Nanobody substitutions against a DUF503 protein from Anaerolineaceae

The surface this nanobody covers is a stretch of beta strands and adjoining loops on a DUF503 domain-containing protein from Anaerolineaceae. It mixes exposed hydrophobic side chains with histidines and a few charged groups.

The target sequence, which may be one domain of the full protein: MPTIGLLVIHIHLPHSLSLKQKRSLLKSLLNRLRKEFNISVAEIGLNDHWQESLIACAVVCNDCAFATHSLQKVHTFIENQFPNLPILDHRIECF

The starting nanobody (VHH, 113 residues): EVQLVESGGGVVQPGGSLRLSCVASRISVSTNGMAWYRQTPGNQRDWLATILANGKELYADSVKGRFTVSRDNAKNTVYLQMNSLRPEDTALYYCRDGLPRYWGQGTLVTVSS

Co-folded model of the target and the binder:
């Protein structure tokens, strides 16, 4: 059966001083995630906040355990490769 | 409906201490991340601290070492212990859930001599 995995991530951007700086930092993050993973990713909330963002990553597969594992790898990748963008909270769900 | 109610704000001298409380209704502080923010006039709300469901604590650099977040699951309450307060800590302090959906009303902290 087709399954959609969803990862929602609340990100802090402590060094962003403007909406323009935030969007530049997010562009770098989102582009890197698209290159490293076969996912759909976008900012889904906190769009007008200079120092916060809510992003979501989605993956299509046929097994919820595999989707969850794949999305946990995304979370870990962000923690390891973007320490300047701390993760404040996250949630993974399957549909 | 989810409610977050902050209390414990007041006037304190520089160097003083204050403990804020956030009582949650219809959302569990033991299974959701909870966070503290503050806001000064004309500025966006700034994240200060988070306590995750697993008990891990995260702090903004500006308050690390001076502020401590904690919780009491039995009272469904989150706390912010603020020590070594400075005039620049004067702000309206808010409680929020960690994947943010709900805000409290805020409690005012004034640090002045």
């Amino acid at each position: 059966m087709p399954t959609i995995g969803l990862l929602v991530i609340h990100i802090h951007l402590p060094h962003s001083l403007s909406l323009k700086q935030k969007r530049s930092l997010l562009k770098s993050l989102l582009n890197r995630l698209r290159k490293e993973f076969n996912i759909s990713v976008a900012e889904i909330g906190l769009n007008d906040h200079w120092q916060e963002s809510l992003i979501a990553c989605a993956v299509v597969c046929n097994d919820c355990a595999f989707a969850t594992h794949s999305l946990q790898k995304v979370h870990t990748f962000i923690e390891n490769q973007f320490p300047n963008l701390p993760i404040l909270d996250h949630r993974i769900e399957c549909f | 409906e989810v409610q977050l109610v902050e209390s414990g704000g007041g006037v304190v001298q520089p160097g003083g201490s204050l403990r804020l409380s956030c009582v949650a209704s219809r959302i569990s502080v033991s299974t959701n991340g909870m966070a503290w923010y503050r806001q000064t006039p004309g500025n966006q709300r700034d994240w200060l601290a988070t306590i995750l469901a697993n008990g891990k604590e995260l702090y903004a650099d500006s308050v690390k070492g001076r502020f401590t977040v904690s919780r009491d699951n039995a009272k469904n309450t989150v706390y912010l212990q603020m020590n070594s307060l400075r005039p620049e800590d004067t702000a309206l302090y808010y409680c929020r859930d960690g994947l943010p959906r709900y805000w409290g009303q805020g409690t005012l902290v004034t640090v002045s001599s």

Every structure and binding outcome here is computed, and none is measured. Residues are numbered sequentially along each chain, without an antibody numbering scheme.

In the starting model, the binder's CDR3 lies against the strands. The backbone of Gly98 hydrogen bonds to target His10, Leu99 rests on target Val8, Asp89, His90 and Arg91, and Pro100 meets target His10 and Leu46. From CDR2, Leu52 touches target Asp89 and Leu58 touches target Leu88. The framework also takes part: Tyr37 hydrogen bonds to target Glu52, Gln44 bonds to the backbone of target Asp48 and Trp50, and Trp47 covers target His12 and Leu88.

Each candidate is made from, and compared with, the current lead, meaning the best design so far. At first that is the starting nanobody.

With G98W, predicted binding is much weaker. The binder's Gly98 holds its backbone close enough to hydrogen bond with target His10, whereas the tryptophan version has no reliable placement on the target. A large ring may not fit so near the strands, or CDR3 may need a backbone shape that glycine adopts most easily.

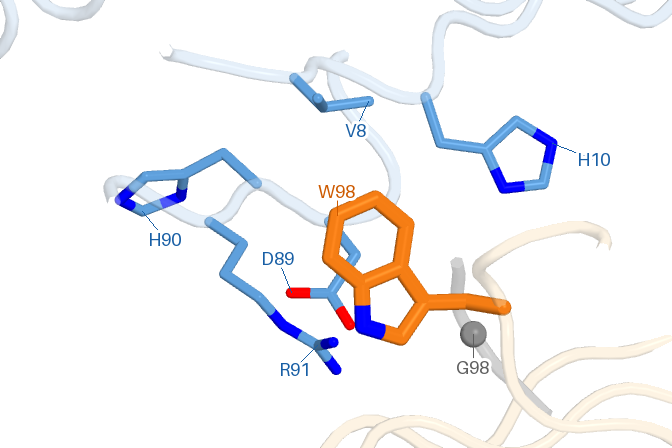
G98W is shown with the old side chain in gray, the new one in orange, and target Val8, His10, Asp89, His90 and Arg91 in blue. Each close-up shows one of several predicted models, with close polar atoms joined by dashes; some don't hold up in repeat predictions, and the text doesn't count them.

R96Y+L99R is predicted to be strongly deleterious. In the current lead, binder Arg96 only grazes target Leu46 and Glu52, while binder Leu99 sits against target Val8 and the strand from Asp89 to Arg91. The candidate yields no dependable complex. Putting a positive charge beside target Arg91 is a plausible cause, but this pair cannot separate the two substitutions.

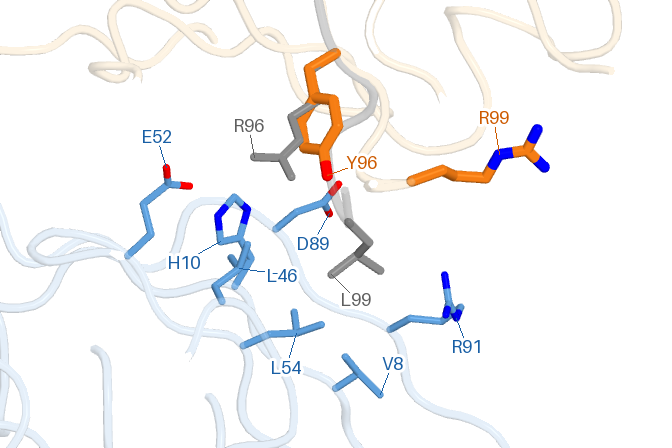
R96Y+L99R is overlaid on the earlier design's pose, near target Val8, Leu46, Glu52, Asp89 and Arg91.

Predicted affinity decreases with L99I. Isoleucine matches leucine in size and hydrophobicity, yet the packing on target Val8, Asp89, His90 and Arg91 gives way to an uncertain binding mode. Its branch lies closer to the backbone, which suggests that shape matters at this CDR3 position.

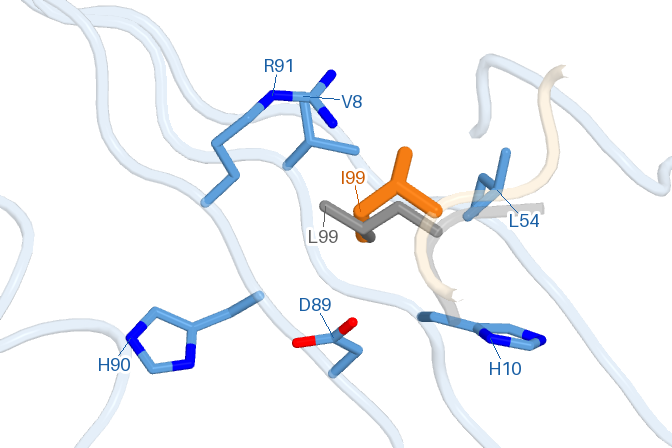
L99I appears among target Val8, His10, Asp89, His90 and Arg91.

M34I+E57I is predicted to destabilize the complex greatly. Neither Met34 in the binder's CDR1 nor Glu57 in its CDR2 keeps a consistent contact with the target, but the candidate cannot be placed with confidence. The contacts do not explain this, and either substitution could be responsible.

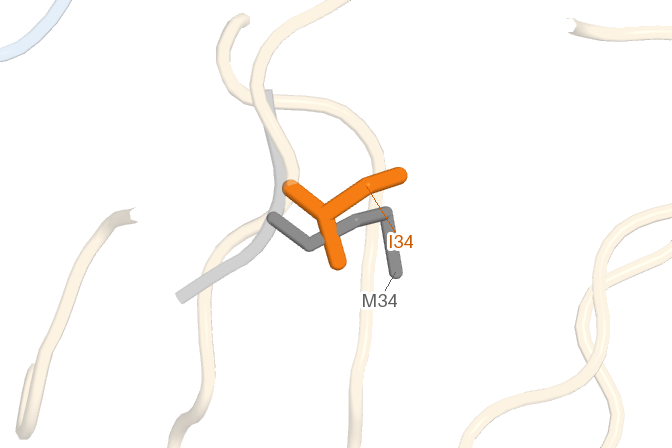
M34I is shown in close-up, with no target residue near enough to draw.

The modelled interaction gets much weaker with M34L. Again no direct contact is at stake, and again the bound arrangement becomes uncertain. This position usually points into a nanobody's core, so methionine may support the binding loops in a way that a branched side chain cannot.

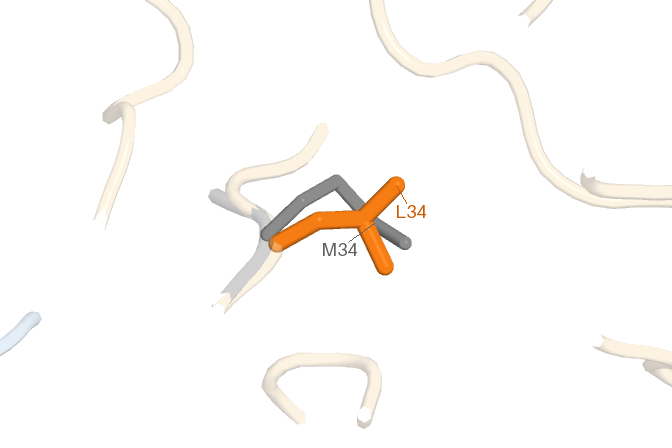
M34L is overlaid on the earlier design's pose, with no target residue close enough to include.

L58F sharply lowers predicted affinity. The binder's Leu58 lies against target Leu88, and with phenylalanine there is no convincing bound structure. The substitution keeps the position hydrophobic, so the ring's bulk or flat shape is the likelier problem.

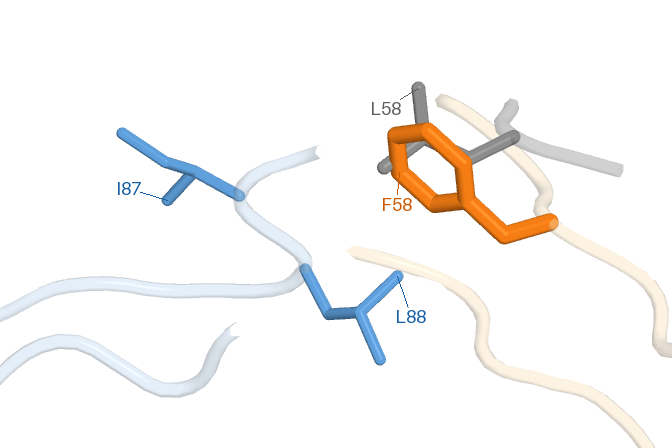
L58F is drawn beside target Ile87 and Leu88.

For G33D, predicted binding is far weaker. Gly33 in the binder's CDR1 just brushes target Asp89, and the aspartate version finds no settled position on the target. The substitution would bring two negative charges together where there was no side chain, so repulsion and crowding are both reasonable explanations.

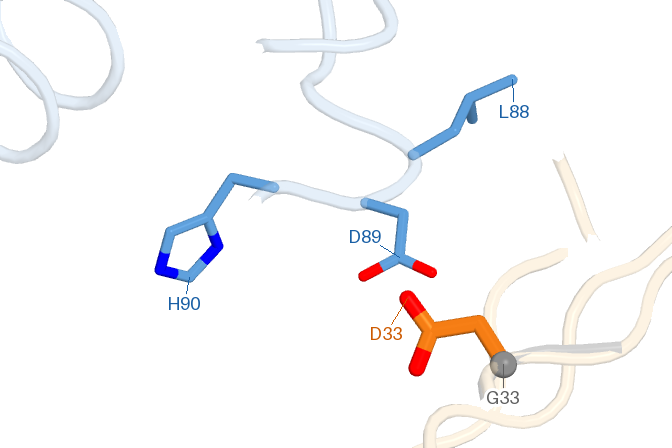
G33D is superimposed on the earlier design's pose, next to target Leu88, Asp89 and His90.

P100A is predicted to be beneficial, and this candidate becomes the current lead. The binder's Pro100 touches target His10 and Leu46, while alanine keeps only the contact with Leu46. Extra packing therefore does not account for the gain. Removing the proline ring may let the CDR3 backbone settle more comfortably against the strands.

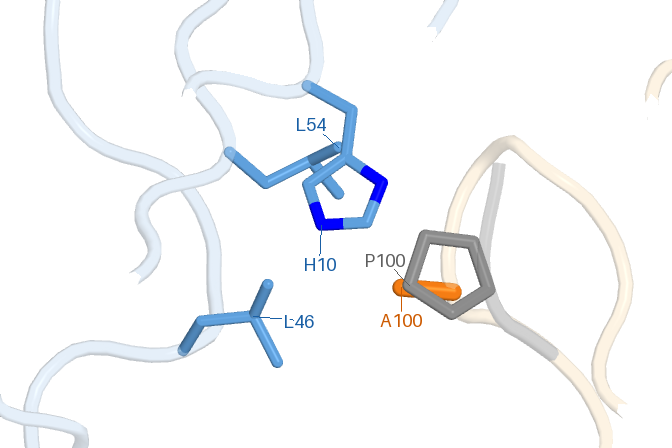
P100A is shown with target His10, Leu46 and Leu54.

On the Ala100 background, L99F is predicted to destabilize the complex severely. Binder Leu99 now rests on target Asp89, His90 and Arg91, and phenylalanine leaves no trustworthy arrangement to compare with it. The aromatic ring may be too broad for the space that leucine occupies.

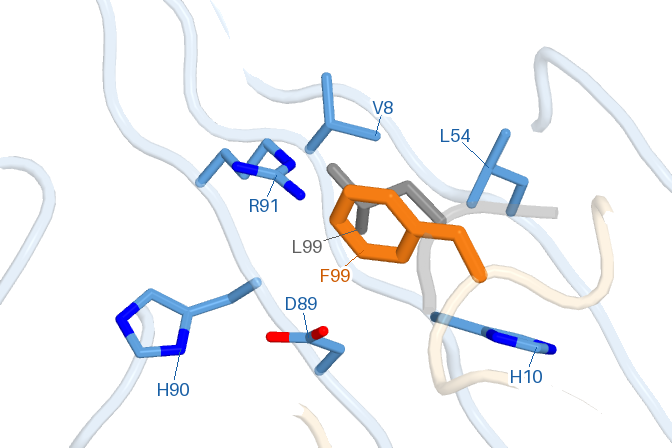
L99F is pictured against target Val8, His10, Asp89, His90 and Arg91.

L99V makes the modelled interaction much weaker. Leucine's fit against target Asp89, His90 and Arg91 is replaced by a poorly defined complex. Valine is shorter and, like isoleucine, branches next to the backbone. With smaller, equal and larger hydrophobic side chains all disfavored, the site appears to select for leucine's particular reach and shape.

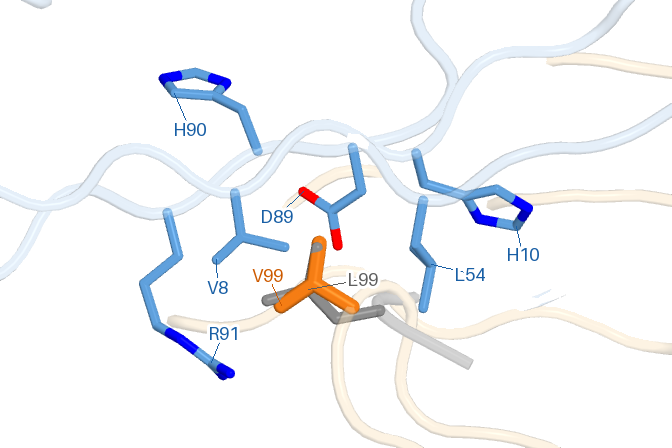
L99V is displayed with target Val8, His10, Asp89, His90 and Arg91.

Predicted affinity decreases steeply with R101W. Arg101 in the binder's CDR3 sits near target Arg91, an apparently unfavorable pairing of positive charges. Tryptophan removes that pairing and leans on target Leu54, so the contacts alone would suggest a gain and leave the loss unexplained. A nearby like charge is not sufficient evidence that a residue should go.

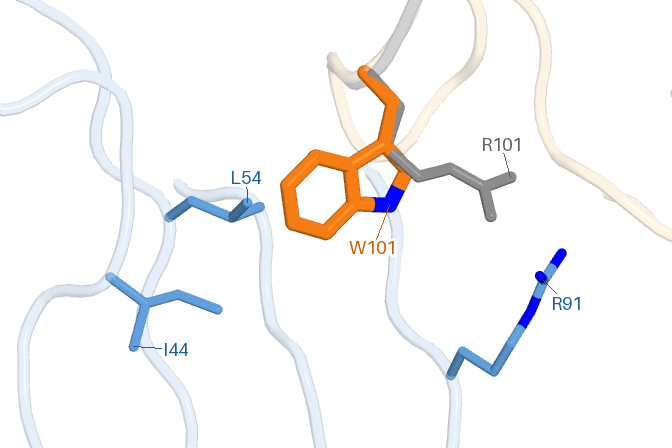
R101W is seen near target Ile44, Leu54 and Arg91.

With L52Q, predicted binding is stronger, and the substitution joins P100A in the current lead. The binder's Leu52 lies against target Asp89, whereas glutamine hydrogen bonds to the backbone of target Leu88. An amide can satisfy an exposed backbone group, and it probably suits the neighborhood of an aspartate better than a hydrocarbon does.

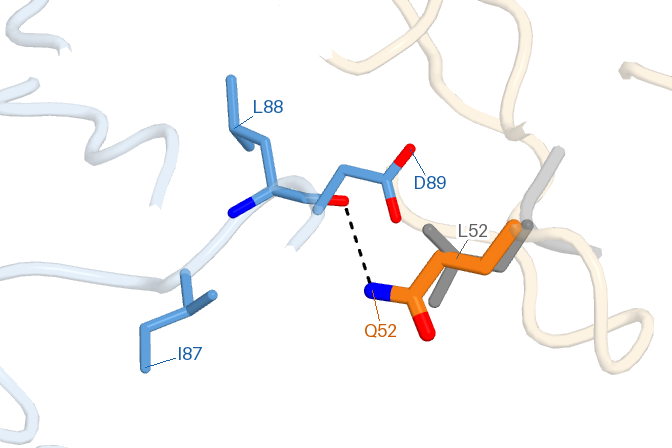
L52Q is shown alongside target Ile87, Leu88 and Asp89.

T50Y is predicted to be highly deleterious. Thr50 in the binder's CDR2 hardly reaches target Leu88, while tyrosine presses on target Leu88 and Asp89 and hydrogen bonds to the latter. Elsewhere, however, contacts present in the current lead disappear: binder Asn32 loses its hydrogen bond to target Arg91, binder Arg96 its salt bridge to target Glu52, and binder Ala100 its packing on target Leu46. The large ring seems to gain its local contacts by shifting the rest of the binder.

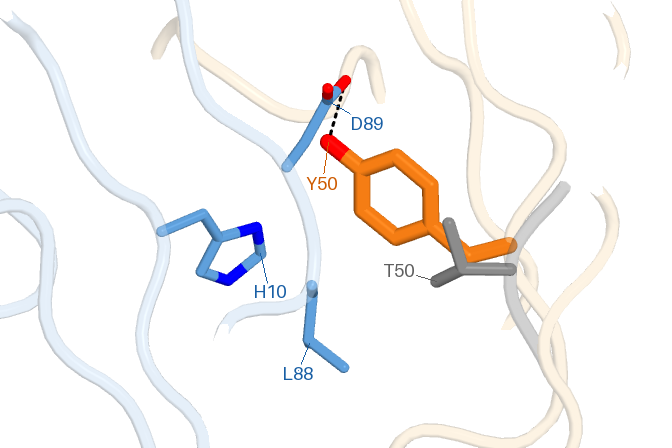
T50Y appears with target His10, Leu88 and Asp89.

R96N is predicted to be neutral, so the current lead keeps its arginine. Asparagine gives up the salt bridge to target Glu52 and makes no lasting contact of its own, while binder Leu99 regains its contact with target Val8. Either the salt bridge contributes little overall, or the recovered packing offsets its loss.

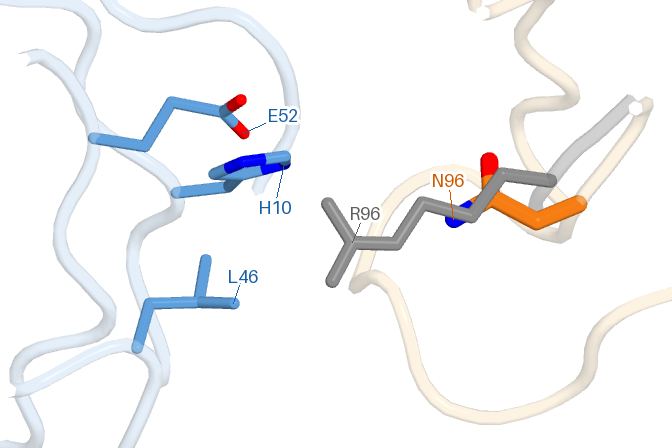
R96N is drawn near target His10, Leu46 and Glu52.

L99R on its own leaves predicted binding far weaker. Leucine's packing on target Asp89, His90 and Arg91 gives way to no well-defined complex. Arginine could in principle pair with the aspartate, but it is long, differently shaped and of the same charge as target Arg91. This suggests that L99R was enough to account for the earlier R96Y+L99R result, although the background differs and the effect of R96Y remains unknown.

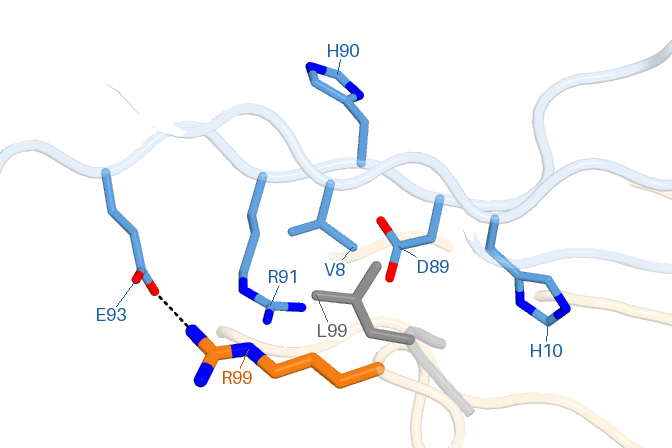
L99R is shown among target Val8, Asp89, His90, Arg91 and Glu93.

A large drop in predicted affinity follows L99Y. Where leucine fits against the target strand from Asp89 to Arg91, tyrosine leaves the binder's placement in doubt. As with phenylalanine, the ring probably has the wrong shape, and a hydroxyl able to hydrogen bond does not compensate.

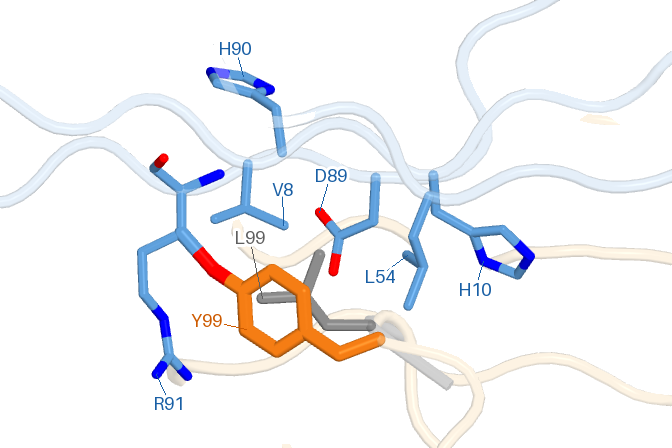
L99Y is viewed with target Val8, His10, Asp89, His90 and Arg91.

N32Q+T50V is predicted to stabilize the complex, and both substitutions are carried into the current lead. In CDR1, Asn32 hydrogen bonds to target Arg91, whereas Gln32 only skims target Asp89. In CDR2, Val50 packs against target Leu88, which threonine scarcely reaches. Binder Gln52 also gains a hydrogen bond to the backbone of target Ile87, while binder Leu58 loses contact with target Leu88. Exchanging threonine's hydroxyl for a methyl plausibly suits that leucine without adding tyrosine's bulk, but neither substitution is tested alone, so the credit belongs to the pair.

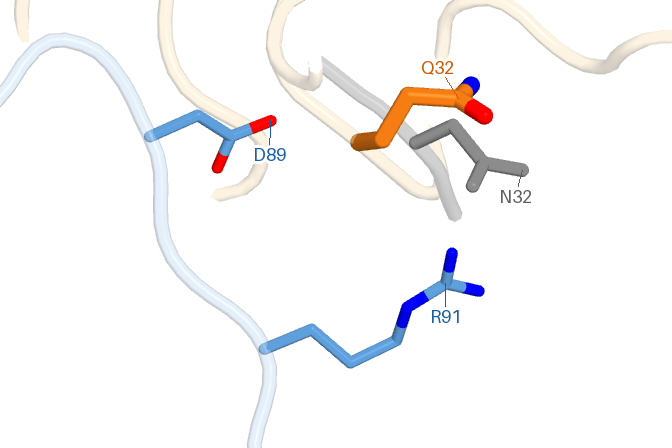
N32Q is shown beside target Asp89 and Arg91.

The modelled interaction gets stronger with R96I, which is kept. The binder's Arg96 salt bridge to target Glu52 goes, and isoleucine has no persistent target contact. Instead, Arg45 in the binder's framework forms a salt bridge with target Glu52 and lies against target His49. Simply removing the arginine is unlikely to be the whole reason, since R96N is predicted to be neutral in an earlier background. Isoleucine may pack within the binder at the base of CDR3 in a way that helps Arg45 engage.

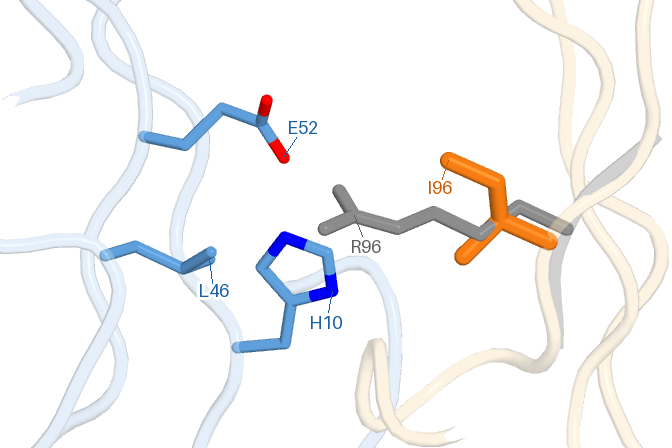
R96I is pictured with target His10, Leu46 and Glu52.

The best design overall carries N32Q+T50V+L52Q+R96I+P100A. Its predicted binding is much stronger than that of the starting nanobody, and its interface is modelled with confidence.

The final sequence: EVQLVESGGGVVQPGGSLRLSCVASRISVSTQGMAWYRQTPGNQRDWLAVIQANGKELYADSVKGRFTVSRDNAKNTVYLQMNSLRPEDTALYYCIDGLARYWGQGTLVTVSS

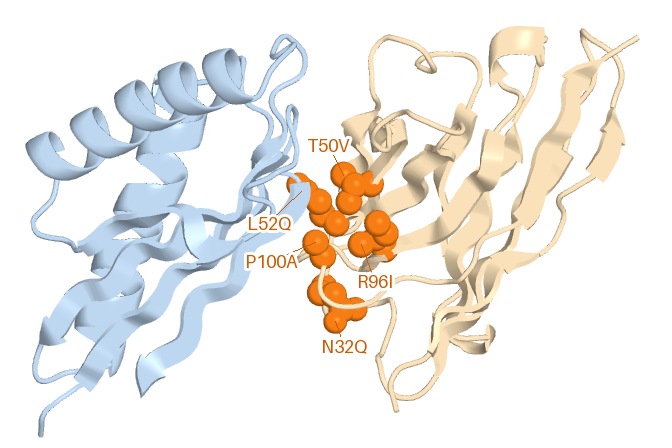
The whole final complex is shown with the target in pale blue, the binder in pale orange, and the side chains that differ from the start as orange spheres.

Against this target, the predictions favor a closely fitted CDR3 built around binder Leu99, which rests on target Asp89, His90 and Arg91. Isoleucine, valine, phenylalanine, tyrosine and arginine all lower predicted affinity there. Small neighbors are preferred: Gly98 for the backbone hydrogen bond to target His10, and Ala100 against target Leu46. In CDR1, Gly33 is also worth keeping, as its backbone hydrogen bonds to target Asp89 in the final model.

Around target Leu88, the predictions favor hydrophobic contact with the side chain, from binder Trp47 and a compact Val50 (tested only together with Gln32), and polar contact with the backbone, from binder Gln52. Toward target Glu52 and the loop before it, the framework carries the modelled interface. Binder Tyr37 and Arg45 supply a hydroxyl and a positive charge for the glutamate, and binder Gln44 offers an amide to the backbone of target Asp48 and Trp50, though none of the framework positions is varied here. At binder position 96, isoleucine is favored over an arginine that makes its own salt bridge.

The predictions argue against new aromatic bulk at binder positions 50, 58, 98, 99 and 101, and against an acid at position 33 facing target Asp89. They also favor leaving binder Met34 in place, even though it makes no steady contact. Overall, they reward small and medium side chains that refine the fit while keeping CDR3 and the framework seated on the target together.